The target is a bifunctional nuclease family protein from a Chloroflexota bacterium.

Target sequence: MVRCVVESLRQHPDTKQNAVLLKDASGAVLPIMIGPDTASAIAGALTGNKSERPLTHDLLLSAFEKLGVRVARVGITGFVPFNDPKQTGGVFYATLYLERESERIEVDSRPSDAIALAVRTGAPIDVDDAIFAKSSVKPAV

Starting nanobody, numbered sequentially along the chain: QVQLVESGGGLVQAGGSLRLSCAASGFTYNIGAMAWYRQAPGKEREWVAAIIFLNGGTKYADSVKGRFTISRDNAKNTVYLQMNSLKPEDTAVYYCYVLSDGRYWGQGTQVTVSA

Structure prediction before any mutation:
Amino acid sequence: MVRCVVESLRQHPDTKQNAVLLKDASGAVLPIMIGPDTASAIAGALTGNKSERPLTHDLLLSAFEKLGVRVARVGITGFVPFNDPKQTGGVFYATLYLERESERIEVDSRPSDAIALAVRTGAPIDVDDAIFAKSSVKPAV
Amino acid sequence: QVQLVESGGGLVQAGGSLRLSCAASGFTYNIGAMAWYRQAPGKEREWVAAIIFLNGGTKYADSVKGRFTISRDNAKNTVYLQMNSLKPEDTAVYYCYVLSDGRYWGQGTQVTVSA
Repeated sequence: MVRCVVESLRQHPDTKQNAVLLKDASGAVLPIMIGPDTASAIAGALTGNKSERPLTHDLLLSAFEKLGVRVARVGITGFVPFNDPKQTGGVFYATLYLERESERIEVDSRPSDAIALAVRTGAPIDVDDAIFAKSSVKPAV
Repeated sequence: QVQLVESGGGLVQAGGSLRLSCAASGFTYNIGAMAWYRQAPGKEREWVAAIIFLNGGTKYADSVKGRFTISRDNAKNTVYLQMNSLKPEDTAVYYCYVLSDGRYWGQGTQVTVSA
């Protein structure tokens, strides 16, 4: 597993596709395509904004707290290429690693939701070694 | 080069108004968010307000709510903080922080509110 942090958010100038950029210790970056609502949720959390009313991710964390569940870490743990030989890319999958007392619980998640929870809780973000090696890009020098 | 330039600070009497600007060069405010922070001498840096670029959502610290308004002008690539009904406790260096295609801090602009 490669430990990452959220580096930034990017929008393609022509397609308006949104991405979250995860960065490892070497400065290599993994872009993950995300929807605009979760892009906004991540951006808000990372700019010190305290929500007065629960947003979806805040509500989920409140439910976890009431049930005695914590987010121990999140992982980018799957990649499924598109089933079209004319298309490049694919779909990333995430896993929430939850804990209740000594019980460990794994929940499938979209990467965008997993990252939104991680930035709210301070939980570590990890990426599978093979996924990061295949899909990351080195920084410009 | 990517830079953020704060401006609009200065000396003002209590009850007065100022408008701070955070102008970007080298990138545009199209995704991510901007926050204003402030730091008074001997105190921790304090979050003041934020705007989310994609949905325009704004949030304010309780201490400034109703007095300060954050806005943006996409044509000028600039985010504003309109500060009304200023109080001496608003005296601080005001910093622009942007999360977009990178993480950027401005160098700050001094706001001084005299009694």

All structures and outcomes here are model predictions, and none has been checked by experiment.

## Step 1: Gly32 and Ala33

Mutating the binder's Gly32 to Lys and Ala33 to Leu, both in CDR1, is predicted to weaken binding. In the starting design, Gly32 grazes target Leu9 and Ala43, while Ala33 rests against target Ala43 and Thr47. The variant has no reliable pose, perhaps because one or both larger side chains crowd this patch.

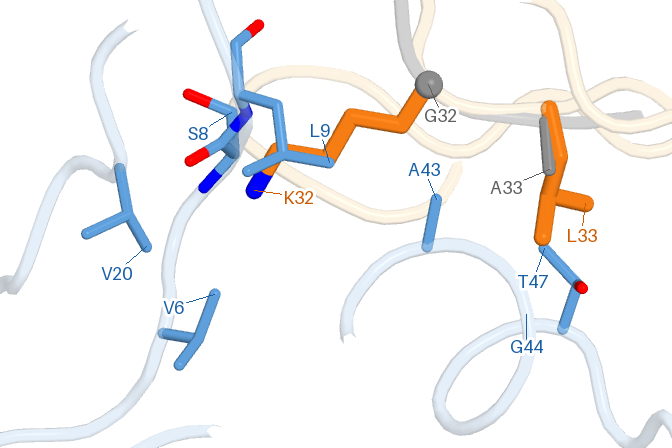
Gly32 to Lys and Ala33 to Leu overlaid on the baseline pose near target Leu9, Ala43 and Thr47, with old side chains gray, new ones orange and target residues blue. Throughout, dashed lines are the polar contacts of just the one model drawn; the description keeps to bonds found in a majority of the models.

## Step 2: Leu99 and Ser100

Leu99 to Tyr with Ser100 to Ile, in CDR3, is judged detrimental to predicted binding. Leu99 had nestled against target Ala43, Leu46 and Thr47, and Ser100 had shared a backbone hydrogen bond with target Leu9. The model cannot place this variant with confidence; added bulk at either position could be responsible.

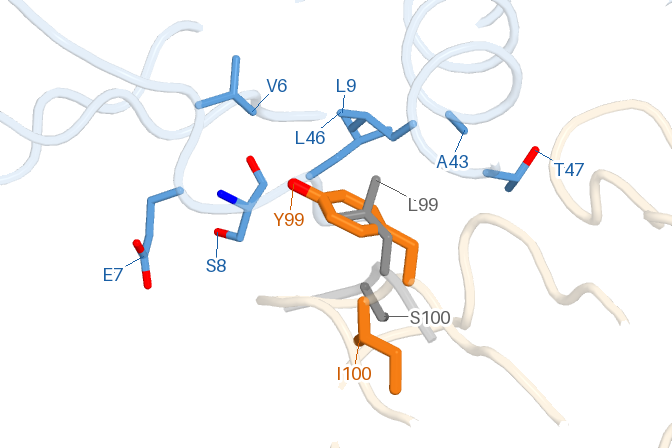
Leu99 to Tyr and Ser100 to Ile near target Leu9, Ala43, Leu46 and Thr47.

## Step 3: Ala35, Ile52 and Asn55

By the model's reckoning, Ala35 to His, Ile52 to Lys and Asn55 to Val make a weaker binder than the baseline. Ile52, in CDR2, had covered target Ser40 and Gly44, while the other two only brushed the target. No dependable pose emerges. Burying a charge against the target helix may be costly, though lysine is not tested alone.

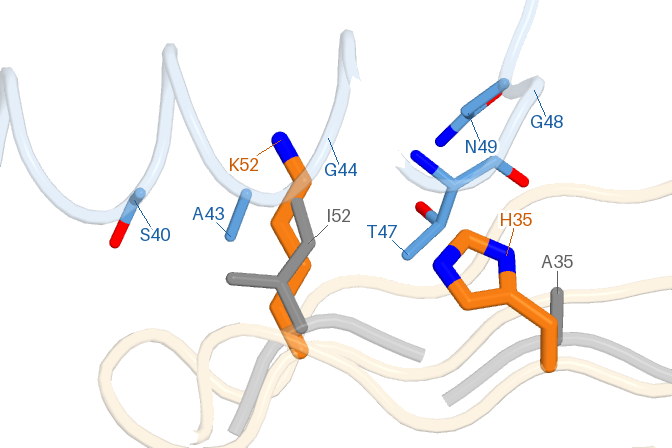
Ile52 to Lys and Ala35 to His overlaid on the baseline pose near target Ser40, Gly44 and Thr47.

## Step 4: Ser100

Ser100 to Leu is a predicted regression from the baseline. The pose again becomes uncertain. Serine's bond to target Leu9 runs through the backbone, which leucine also has, so the likely problem is fitting a large hydrophobic side chain beside the target strand.

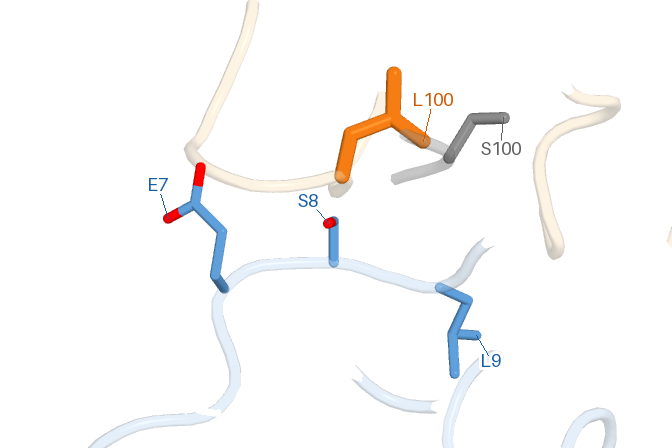
Ser100 to Leu overlaid on the baseline pose near target Glu7, Ser8 and Leu9.

## Step 5: Gly32 and Lys59

Gly32 to Leu with Lys59 to Gln is predicted to strengthen binding, and the variant becomes the baseline. Leu32 lies against target Leu9 and Gln11, where glycine offered little surface. In CDR2, Gln59 keeps lysine's contact with target Asn49, adds a hydrogen bond to it and reaches target Ser51.

CDR1 contacts also shift: Ile31 leaves target Leu9, Arg10 and Asn18, while Tyr29 meets target Arg10. Neither mutation can be credited separately.

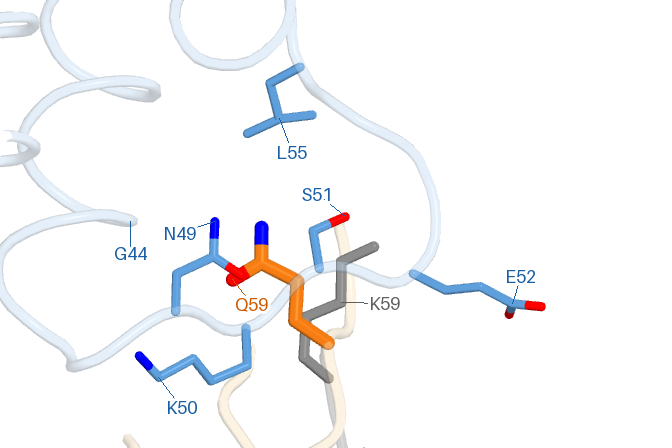
Lys59 to Gln near target Asn49, Lys50 and Ser51.

## Step 6: Gly57 and Gln59

The computed verdict on Gly57 to Thr with Gln59 to Lys is beneficial, and both carry forward. The restored lysine gives up the hydrogen bond to target Asn49 and lies along target Lys50 and Ser51. Position 57 makes no lasting contact either way. The contacts do not explain the gain, but glutamine at 59 is evidently dispensable.

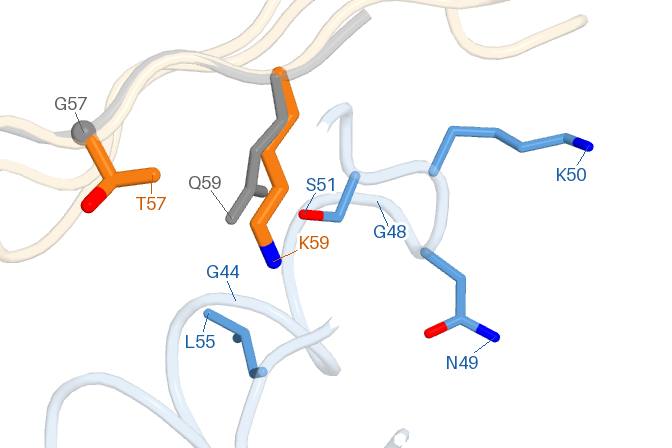
Gln59 to Lys and Gly57 to Thr near target Asn49, Lys50 and Ser51.

## Step 7: Gly102

The model rates Gly102 to Gln a stronger binder than the baseline, so it is kept. This CDR3 position loses a backbone hydrogen bond to target Ser8 and now only skims that residue. Replacing a flexible glycine might steady the loop, but the contacts themselves offer no explanation.

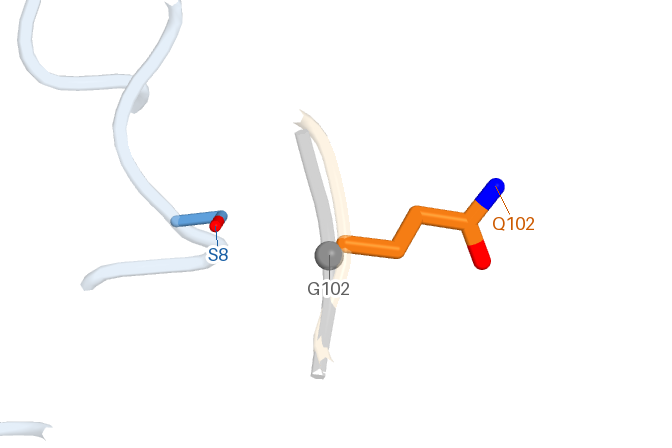
Gly102 to Gln beside target Ser8.

## Step 8: Tyr29 and Leu54

Tyr29 to Phe with Leu54 to Pro brings essentially no predicted change, and the baseline stands. Phe29 keeps the ring against target Arg10 and adds target Gln11, suggesting that the hydroxyl matters little here. Pro54 only grazes target Ser40, whereas leucine covered it and Ala39. A small gain and loss may cancel.

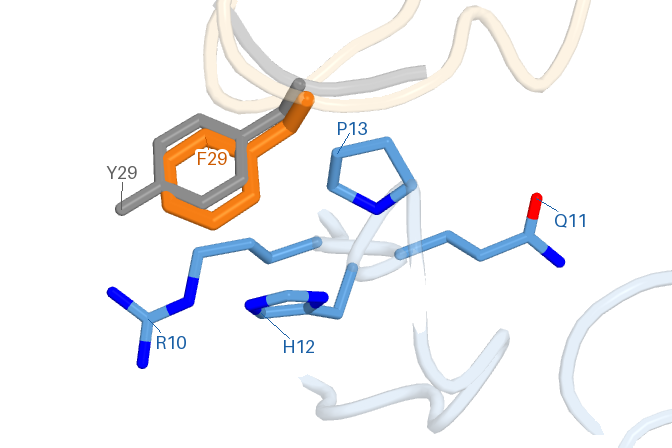
Tyr29 to Phe near target Arg10 and Gln11.

## Step 9: Tyr29, Ile52 and Leu54

Tyr29 to Asn, Ile52 to Leu and Leu54 to Met are together predicted to weaken binding sharply. The variant has no trustworthy pose. It removes the ring from target Arg10 and reshapes both hydrophobic residues lying along the target helix between Ala39 and Thr47. Any of these could contribute.

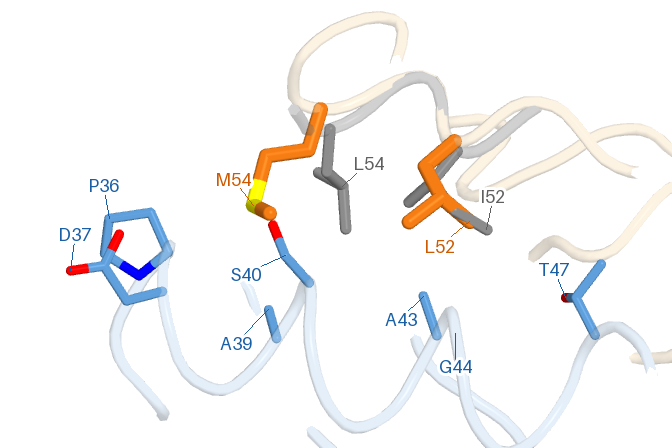
Ile52 to Leu and Leu54 to Met overlaid on the baseline pose near target Ala39, Ser40, Ala43 and Gly44.

## Step 10: Ile31, Leu32 and Leu54

Ile31 to Pro, Leu32 to Asn and Leu54 to Pro prove beneficial in the model and form the new baseline. Asn32 retains leucine's contact with target Leu9 and adds hydrogen bonds to target Asn18 and the backbone of target Arg10. A small amide seems well suited to this partly polar strand surface.

Pro54 settles against target Pro36 and Ser40, and binder Asn55 gains a backbone hydrogen bond to that serine. Position 31 stays off the target, though proline may stiffen CDR1. Binder Tyr97 loses a hydrogen bond to the backbone of target Leu46. The gain belongs to the three mutations jointly.

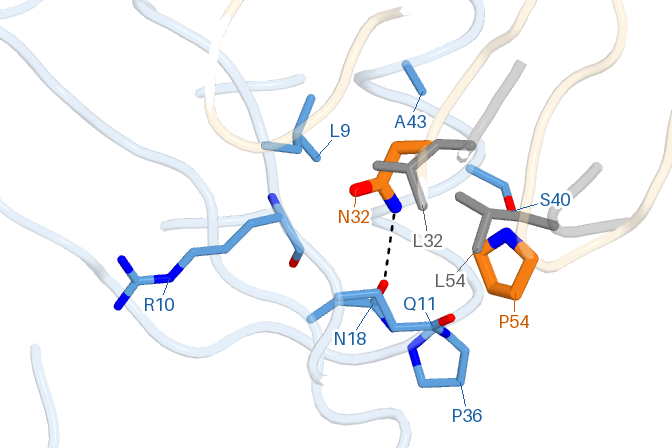
Leu32 to Asn and Leu54 to Pro near target Leu9, Arg10, Asn18, Pro36 and Ser40.

## Step 11: Tyr29, Phe53 and Lys59

By the model's reckoning, Tyr29 to Phe, Phe53 to Thr and Lys59 to Tyr give a far weaker binder. The pose is unresolved. In the baseline, Lys59 hydrogen bonds to the backbone of target Gly44 and Thr47, and the Phe53 backbone bonds to target Ser40. Since Phe29 was tolerated in step 8, suspicion falls on the CDR2 mutations.

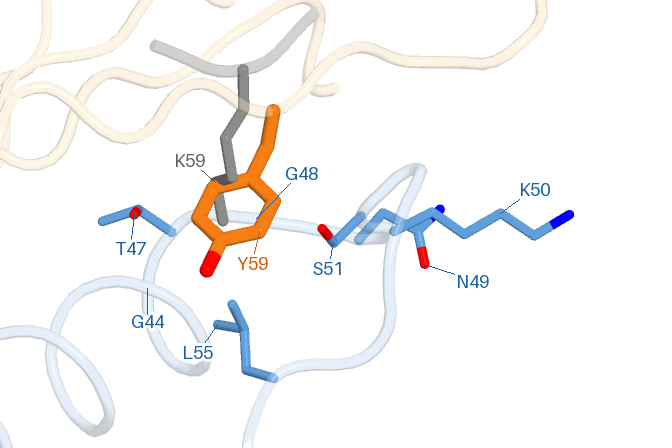
Lys59 to Tyr near target Gly44, Thr47 and Asn49.

## Step 12: Asn30

Asn30 to Tyr is a computed step down from the baseline. Tyrosine preserves the backbone pairing with target Gln11 and the contacts with target Gln11 and Pro13. It loses asparagine's side-chain hydrogen bond to that glutamine, which probably accounts for the decline.

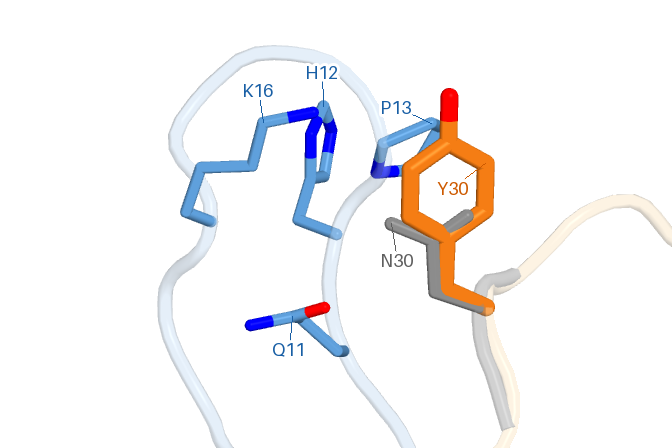
Asn30 to Tyr near target Gln11 and Pro13.

## Step 13: Tyr29 and Ser100

Tyr29 to Pro with Ser100 to Pro is predicted to weaken binding greatly. No convincing pose remains. Tyr29 had leaned on target Arg10 and Gln11, and the Ser100 backbone had bonded to target Ser8. Proline restricts the backbone and cannot donate a hydrogen bond, so it may disturb either loop's fit along the strand.

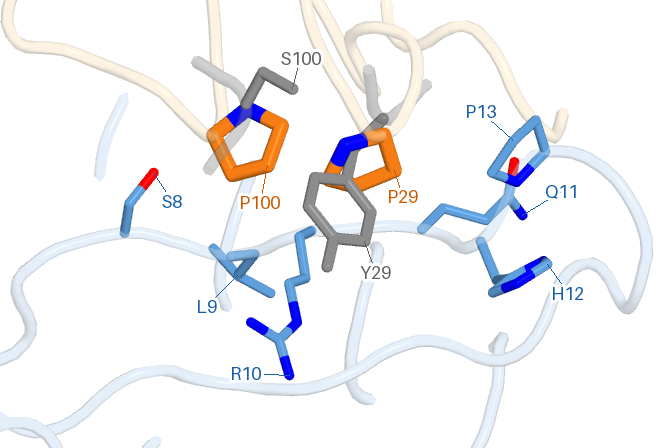
Tyr29 to Pro and Ser100 to Pro overlaid on the baseline pose near target Ser8, Arg10 and Gln11.

## Step 14: Ala50 and Arg103

The predicted verdict on Ala50 to Ser with Arg103 to Pro is strongly detrimental. Arg103, in CDR3, had hydrogen bonded to the backbone of target Val6 and Glu7, whereas proline only skims target Glu7 and Ser8. Position 50 remains marginal, and binder Ala33 and Ile52 both lose target Thr47. The missing arginine bonds are the likelier cause.

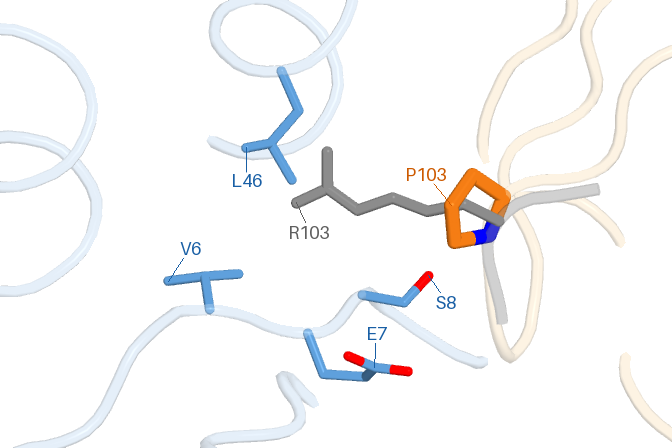
Arg103 to Pro near target Val6, Glu7 and Ser8.

## Step 15: Tyr29, Leu99 and Arg103

The model finds Tyr29 to Gln, Leu99 to Tyr and Arg103 to Asn much weaker than the baseline. It settles on no firm pose. The variant removes the ring at 29, enlarges the residue facing target Ser8, Ala43 and Leu46, and shortens the one reaching target Val6 and Glu7. Their effects cannot be separated.

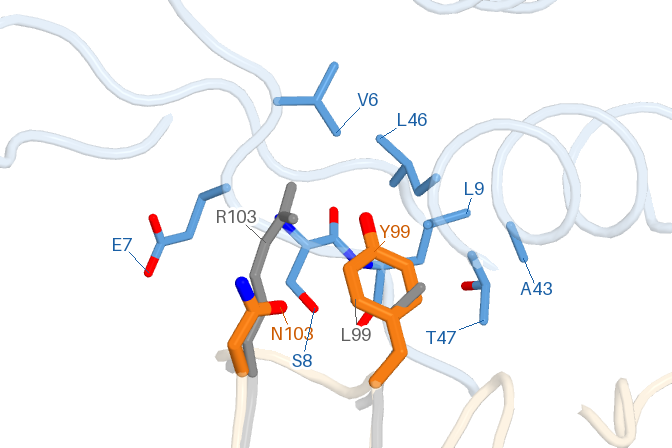
Leu99 to Tyr and Arg103 to Asn overlaid on the baseline pose near target Val6, Glu7, Ala43 and Leu46.

## Step 16: Phe53 and Thr58

Phe53 to Tyr with Thr58 to Asn is a predicted improvement and becomes the baseline. Tyr53 lightly touches target Ala39, Ser40 and Ala43, without phenylalanine's backbone bond to that serine. Position 58 has no persistent contact before or after. The contacts leave this gain unexplained.

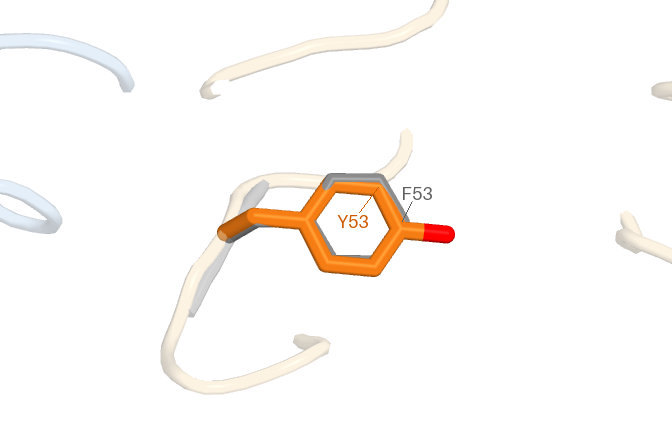
Phe53 to Tyr, with no target residue close enough to be drawn.

## Step 17: Arg103

Arg103 to Tyr is predicted to weaken binding severely. Tyrosine rests against target Glu7 but loses both hydrogen bonds to the backbone of target Val6 and Glu7. Binder Tyr53 gains a backbone bond to target Ser40, which does not compensate. This single mutation suggests that arginine's long reach and multiple donors are important, consistent with steps 14 and 15.

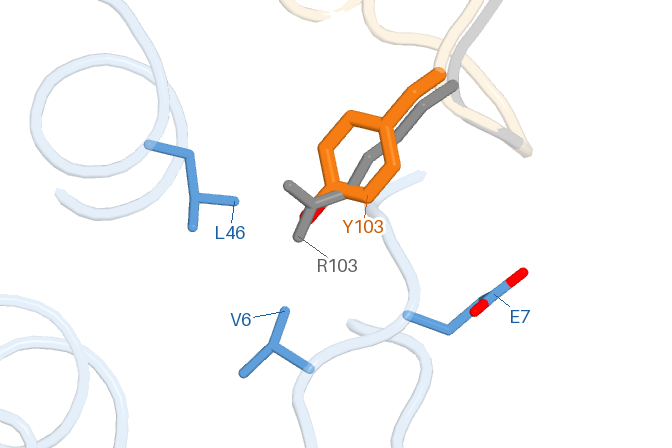
Arg103 to Tyr near target Val6, Glu7 and Leu46.

## What the target wants

The best design comes from step 16, with a confidently modelled interface and much better predicted binding than the start. It carries Pro31, Asn32, Tyr53, Pro54, Thr57, Asn58 and Gln102.

Final sequence: QVQLVESGGGLVQAGGSLRLSCAASGFTYNPNAMAWYRQAPGKEREWVAAIIYPNGTNKYADSVKGRFTISRDNAKNTVYLQMNSLKPEDTAVYYCYVLSDQRYWGQGTQVTVSA

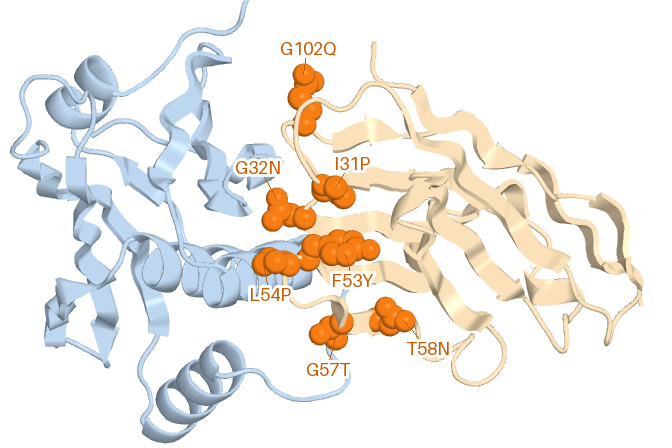
The final complex, with the target pale blue, the binder pale orange and side chains that differ from the start as orange spheres.

Along the target strand from Val6 to Gln11, the predictions favor hydrogen bonding. Single mutations support arginine at binder position 103, asparagine at 30 and a small residue such as serine at 100. Binder Asp101 pairs its backbone with target Leu9. Combined mutations point, less firmly, to asparagine at 32 and an aromatic ring at 29.

Against the target helix, the favored design uses compact nonpolar residues: Ala33, Ile52, Pro54 and Leu99. Its Lys59 donates hydrogen bonds to the target backbone at the helix's end.

The predictions argue most clearly against replacing binder Arg103, putting tyrosine at 30 or adding hydrophobic bulk at 100. Larger residues at 33 and 99, lysine at 52 and nonaromatic residues at 29 also fare poorly, though only in combinations.